Our target was a DUF952 domain-containing protein from Streptomyces, with this sequence: MLFHVVPLDDWLHAPDRPYAPRALAEEGFIPCTADEELALAVADAHFRDAVGPVMALMIDERRLDARVCWEPAPRIHGRVNRSAVAGMLEVRRDADGRAVEFALWS

Our starting binder was a nanobody, numbered here sequentially along its chain, like the target: EVQLVESGGGLVQPGGSLRLSCAASGREFISNPTGWFRQAPGQEREFVALIDEKKGKTDYSDSAKGRFTISRDNAKNTVYLQMNSLKPEDTGVYFCAAWSPGQPIFTYWGQGTQVTVSS

Let's look at the site. On one side, the binder's framework met a target helix and loop: F47 rested against L12, F37 and W109 lay against P15, and E44 and R45 formed salt bridges with R17 and D16. On the other, the binder's CDR2 and CDR3 loops met the target's strands and tail: K57 paired with E90, K57 and W99 touched W105, and P104 covered V85, G87 and M88. Every structure and outcome here came from computation, and none from an experiment.

## Step 1: L50T+K55Y

The L50T+K55Y variant was set against the running best, our starting design, and its predicted binding was inferior. Both CDR2 residues had made only light contact, L50 with the target's L8, L12 and W105, and K55 with its L104 and S106. The variant could not be placed reliably, so the contacts offered no explanation, and we kept the start.

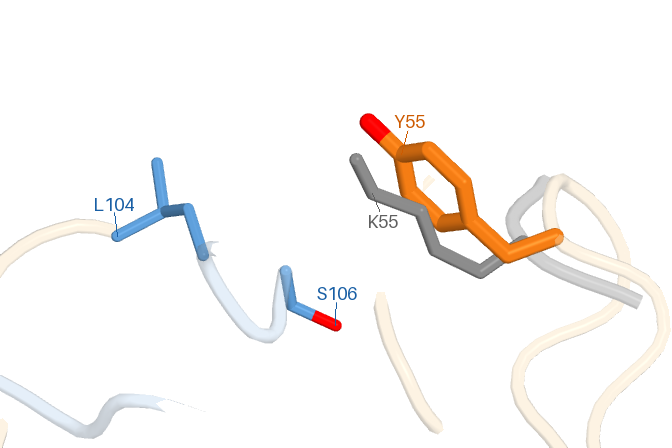
K55Y overlaid on the earlier pose near target L104 and S106, with the old side chain gray, the new one orange and target residues blue. Here and below, any dashes link polar atoms that lie close in one sampled model; the text goes by what most predictions agree on, which may be fewer bonds.

## Step 2: K57Y+W99F

Introducing K57Y+W99F was predicted to leave binding about the same. In CDR2, tyrosine gave up K57's contacts with target E90 and W105 and leaned against target L8 and P53. In CDR3, the smaller F99 only grazed target L12 and W105. New nonpolar contact, and relief of a like-charge approach between binder D62 and target D9, may have offset the losses. Neither replacement was kept.

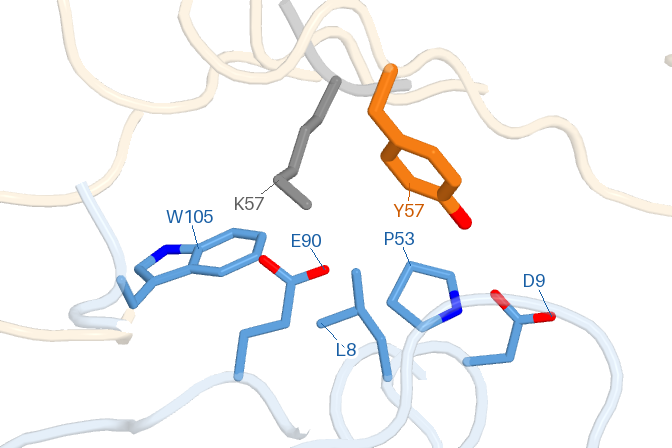
K57Y with target L8, D9, P53, E90 and W105.

## Step 3: D52R+Q103S

If D52R+Q103S were made, the prediction said, binding would probably improve. In CDR2, D52 had hardly reached target S106, whereas arginine formed a salt bridge with target E90 and lay against W105. Its long, positive side chain plausibly suited an acid beside an aromatic ring, though the pair shared the credit. CDR3 position 103 had no lasting contact before or after.

Elsewhere, binder L50 settled against target W105 as K57 left it, and binder E44 and R45 gained hydrogen bonds to target H13 and the A14 backbone. This became the running best.

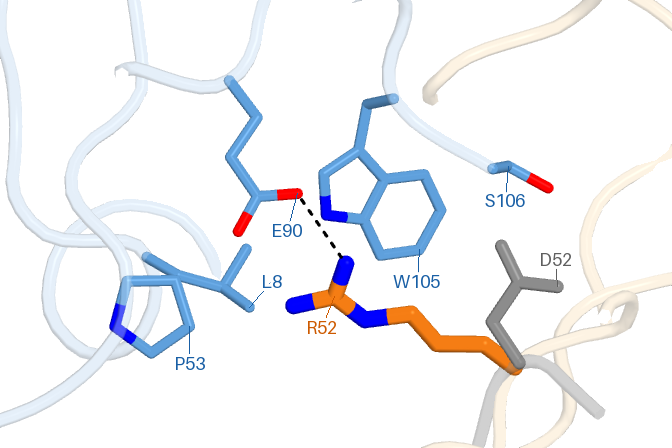
D52R with target L8, P53, E90, W105 and S106.

## Step 4: P33F+R52K

Against this new running best, P33F+R52K showed far inferior predicted binding, with no dependable pose. Binder P33, in CDR1, and R52 had both touched target W105. A bulky phenylalanine may have crowded that ring, or lysine may have been a poor substitute for arginine's broad, flat tip. We discarded both.

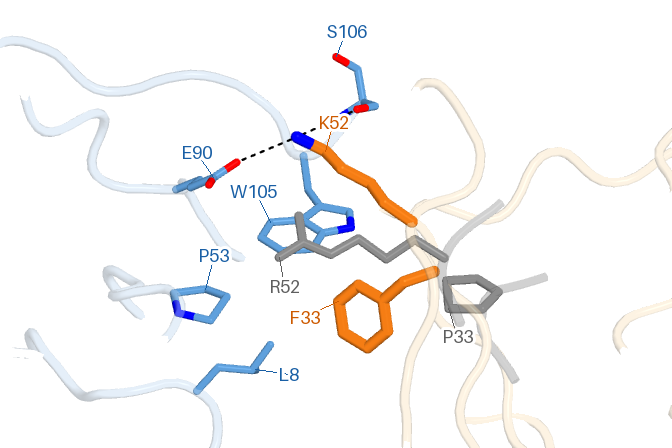
R52K and P33F with target L8, P53, E90, W105 and S106.

## Step 5: E53S+D59G

Introducing E53S+D59G lowered predicted binding. In CDR2, serine only brushed target S106, where E53 had rested, and glycine lost D59's contact with target L8. Binder R52 gained a hydrogen bond to the S106 backbone, but E44 and R45 lost their hold on target H13 and A14. Trimming two side chains may have loosened the fit, and the running best stood.

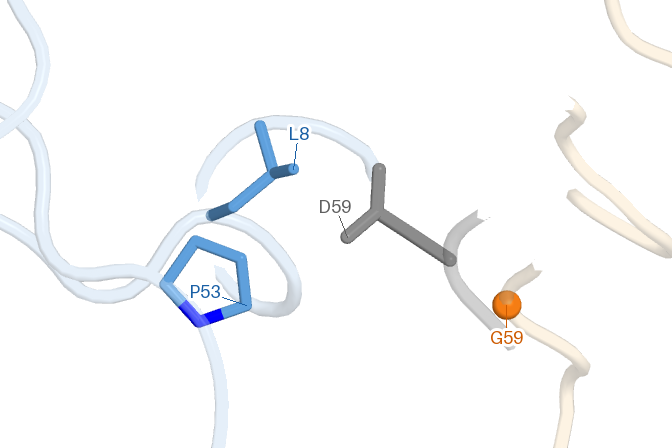
D59G with target L8 and P53.

## Step 6: R52V+F106V

With R52V+F106V, binding would be expected to suffer badly, and no trustworthy pose emerged. Valine at binder position 52 had neither the charge nor the reach to pair with target E90. The other valine replaced a CDR3 ring that had rested on target L12. We could not separate the two effects, and kept neither replacement.

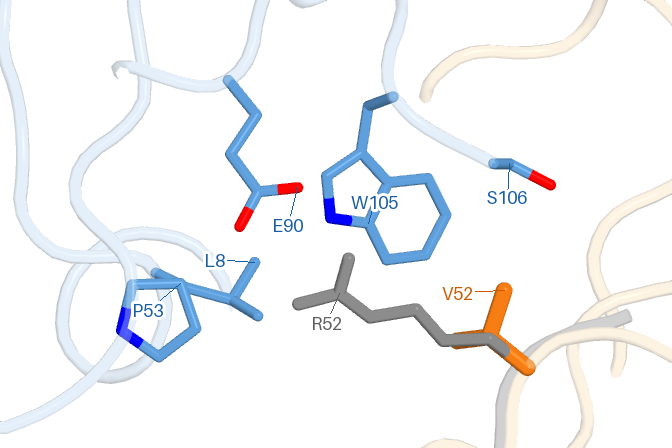
R52V overlaid on the earlier pose near target L8, P53, E90, W105 and S106.

## Step 7: L50F+I105T

The L50F+I105T variant was compared with the running best, and its modelled binding was inferior. Binder F50 still met target W105, and T105 in CDR3 still met target R82, as their predecessors had. The losses lay in the framework: E44's hydrogen bond to target H13 and R45's packing against target D16. The local contacts did not explain the decline, and the pair was dropped.

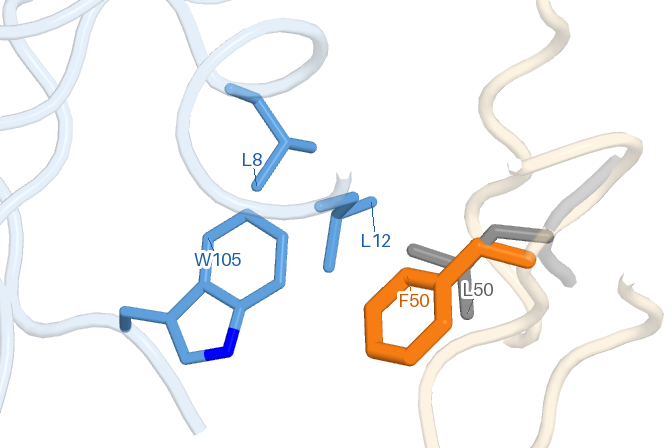
L50F with target L8, L12 and W105.

## Step 8: K54R+P104A

Introducing K54R+P104A left computed binding essentially intact. In CDR2, arginine lost the contact K54 had made with target S106. In CDR3, alanine still covered target V85 and G87 but no longer reached M88. Apparently a small nonpolar residue could do most of the proline's job. With no gain, the running best stayed.

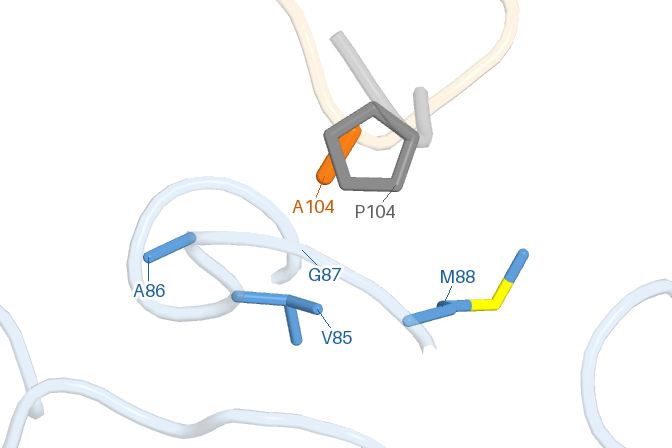
P104A with target V85, A86, G87 and M88.

## Step 9: R52K+P104T

If R52K+P104T were made, predicted binding would be compromised. Binder K52 stayed against target W105 but lost the salt bridge to E90. Binder T104 kept the proline's contacts and added hydrogen bonds with target W11 and the V85 backbone. Those additions perhaps could not offset the lost bridge and a renewed like-charge approach between binder D59 and target D9. We kept neither replacement.

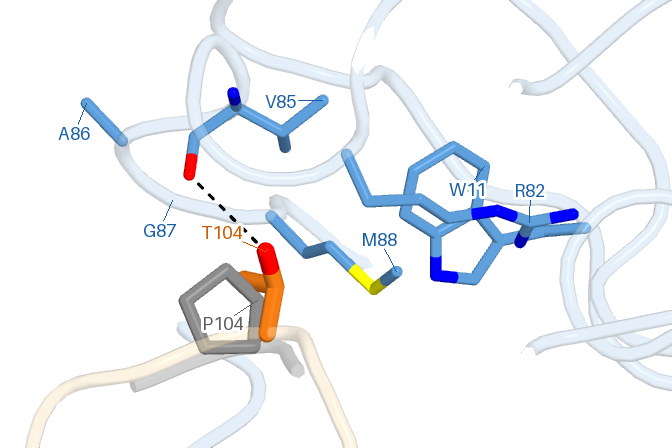
P104T with target W11, R82, V85, A86, G87 and M88.

## Step 10: R52H+W99D

Set against the running best, R52H+W99D was far inferior in predicted binding and could not be positioned with confidence. Histidine, shorter and mostly neutral, was unlikely to preserve R52's bridge to target E90. Aspartate put a charge where binder W99 had lain against target M88 and W105. Either could have been costly, and both were discarded.

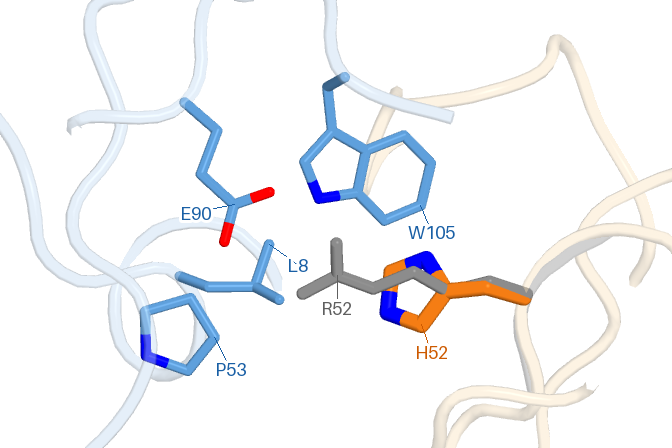
R52H overlaid on the earlier pose near target L8, P53, E90 and W105.

## Step 11: R52I+P104Y

Introducing R52I+P104Y was predicted to lower binding. Binder I52 still touched target W105 but could not pair with E90. Binder Y104 extended the proline's contacts to target A86 and made a backbone hydrogen bond with W11, while the framework lost its contacts with target H13 and A14. Broader coverage seemingly did not repay the losses, so the running best stood.

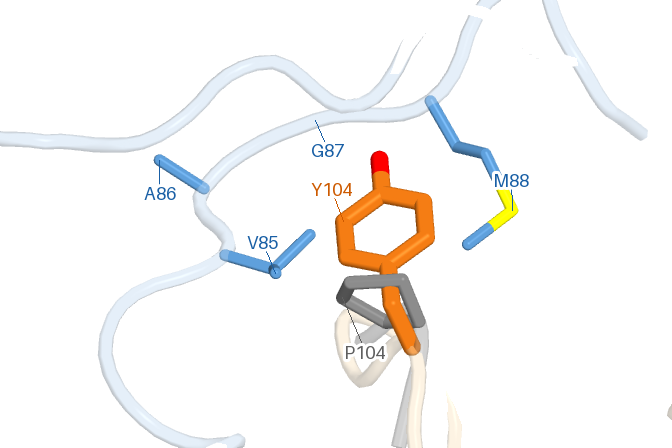
P104Y with target V85, A86, G87 and M88.

## Step 12: R52Y+P104S

Were R52Y+P104S made, modelled binding would be severely compromised, leaving no reliable pose to inspect. Tyrosine removed the binder's charge at position 52, opposite target E90. Serine replaced a rigid, nonpolar proline over target V85, G87 and M88. Disturbing both places together may have been too much, and the pair was dropped.

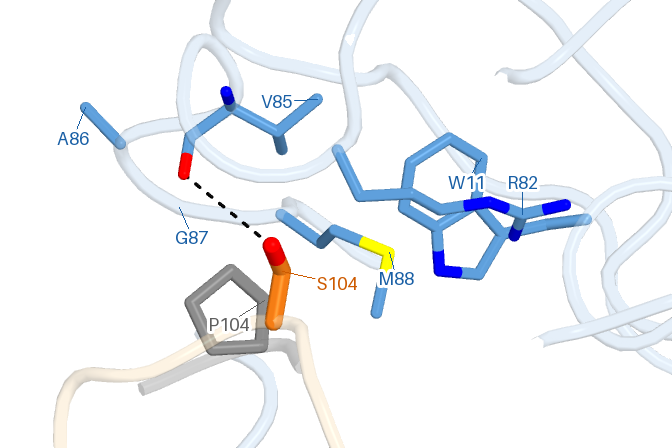
P104S with target W11, R82, V85, A86, G87 and M88.

## Step 13: R52L+P104D

The R52L+P104D variant met the same running best, and its predicted binding was far inferior. Again the pose was uncertain, so we could only infer why. Leucine could not replace R52's bridge to target E90, and aspartate brought a charge to the largely nonpolar patch around target V85 and M88. Neither was kept.

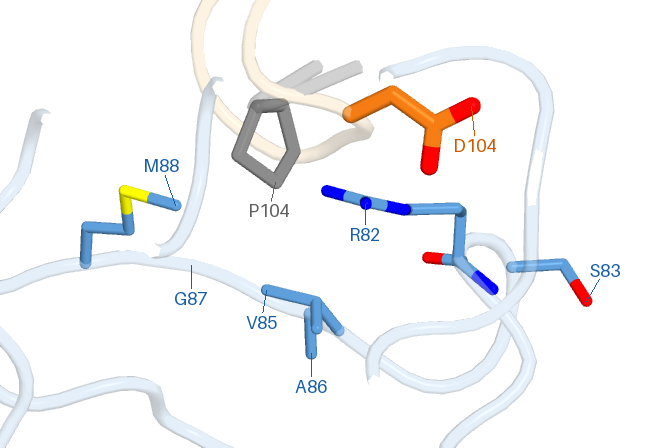
P104D with target R82, S83, V85, A86, G87 and M88.

## Step 14: S100H+F106P

Introducing S100H+F106P raised predicted binding by a large margin. Yet neither new CDR3 residue held a steady contact with the target. Position 100 had made none before, and proline gave up F106's contact with target L12. Instead, binder R52 and P101 gained contact with target S106.

The framework's contacts with target H13 and A14 disappeared, and binder D59 approached target D9, so these changes were evidently tolerable. The pair may have reshaped or stiffened CDR3, though the contacts alone did not explain so large a gain. This became the running best.

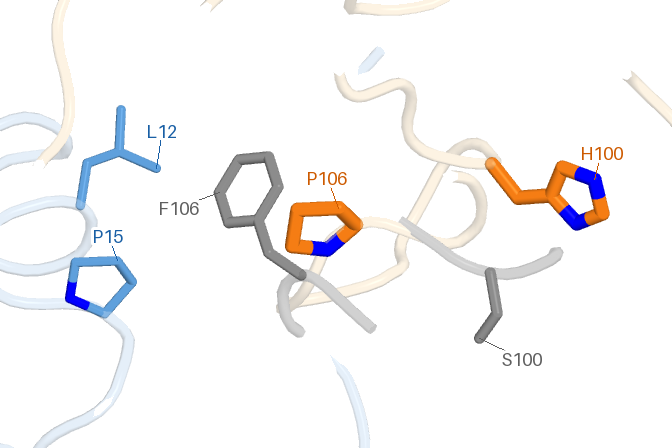
F106P and S100H with target L12 and P15.

## Step 15: R52K+G102L

If R52K+G102L were added, predicted binding would be badly compromised. Binder K52 kept the bridge to target E90 but lost contact with W105 and the hydrogen bond to the S106 backbone. In CDR3, G102 had made backbone hydrogen bonds with target M88 and W105. Leucine lost these and touched target L104 instead, while binder P101 left target S106. That close backbone fit may have needed glycine, although lysine could share the blame. We discarded both.

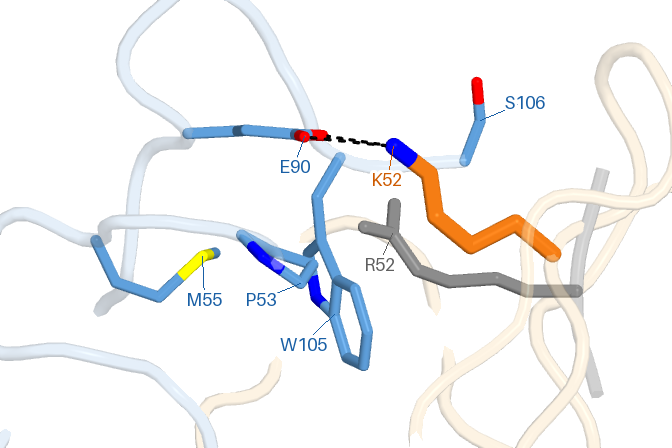
R52K with target P53, M55, E90, W105 and S106.

## Step 16: P33I+E53A

The P33I+E53A variant was set against the running best, and its predicted binding was about the same. Binder I33 preserved the proline's contacts with target W105 and S106. Alanine removed binder E53's negative charge from beside target E90 and only skimmed S106, while binder P101 gained contact with target L104. These changes brought no clear net benefit, and neither replacement was kept.

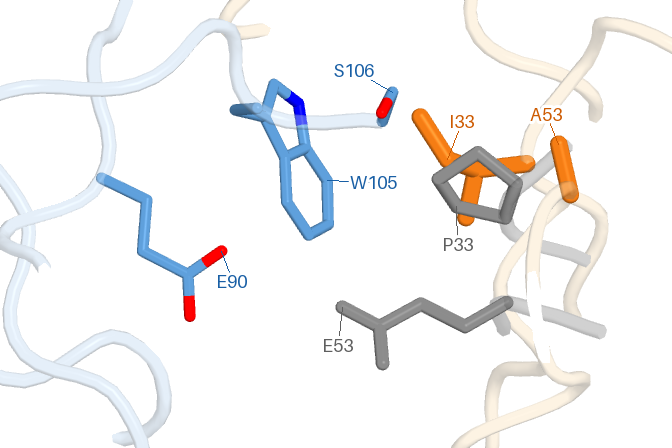
P33I and E53A with target E90, W105 and S106.

## Step 17: N32L+P33I

Introducing N32L+P33I also left predicted binding intact. In CDR1, position 32 made no persistent contact as either asparagine or leucine. Binder I33 again lay against target W105 and S106, and P101 again reached target L104. Isoleucine seemed an acceptable substitute for proline here, but the running best remained.

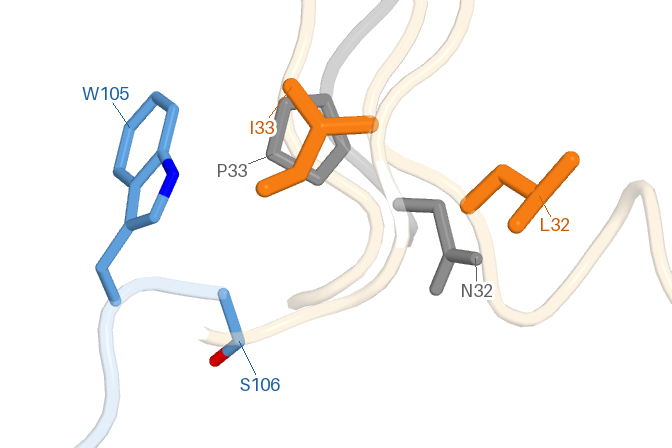
P33I and N32L with target W105 and S106.

## What the predictions favored

The best design overall came from step 14 and carried D52R+S100H+Q103S+F106P. Its interface was modelled with confidence, and its predicted binding was far better than the start's.

Here is its sequence: EVQLVESGGGLVQPGGSLRLSCAASGREFISNPTGWFRQAPGQEREFVALIREKKGKTDYSDSAKGRFTISRDNAKNTVYLQMNSLKPEDTGVYFCAAWHPGSPIPTYWGQGTQVTVSS

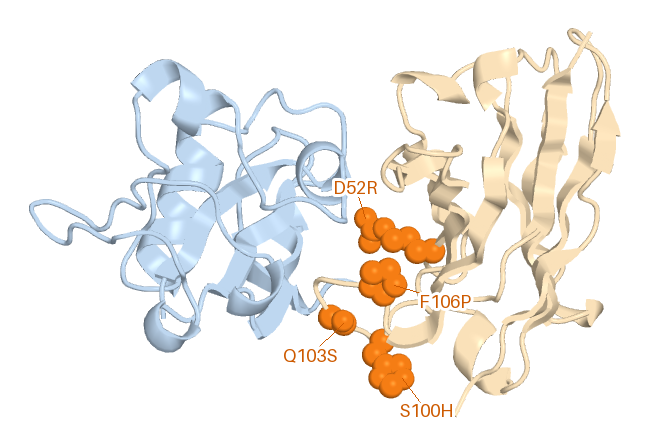
The final complex, with the target pale blue, the binder pale orange and side chains differing from the start shown as orange spheres.

So what did this target want? The predictions favored arginine at binder position 52, reaching target E90, W105 and S106 together. Every variant that replaced it fared worse, even with lysine, though each carried a second replacement. Around target W105, they favored nonpolar binder residues: proline or isoleucine at 33, leucine at 50 and an aromatic ring at 99.

In CDR3, they favored H100 and P106 as a pair, glycine at 102 for backbone bonding with target M88 and W105, and proline at 104 over target V85 and G87, with alanine tolerated earlier. The binder's F37 and F47 supplied nonpolar contact with target P15 and L12, while its E44, R45 and K57 matched the opposite charges of target R17, D16 and E90.

As for what to avoid, the paired replacements cautioned against giving up the binder's R52, adding bulk at 102, placing phenylalanine at 33, or putting an acid at 99 or 104.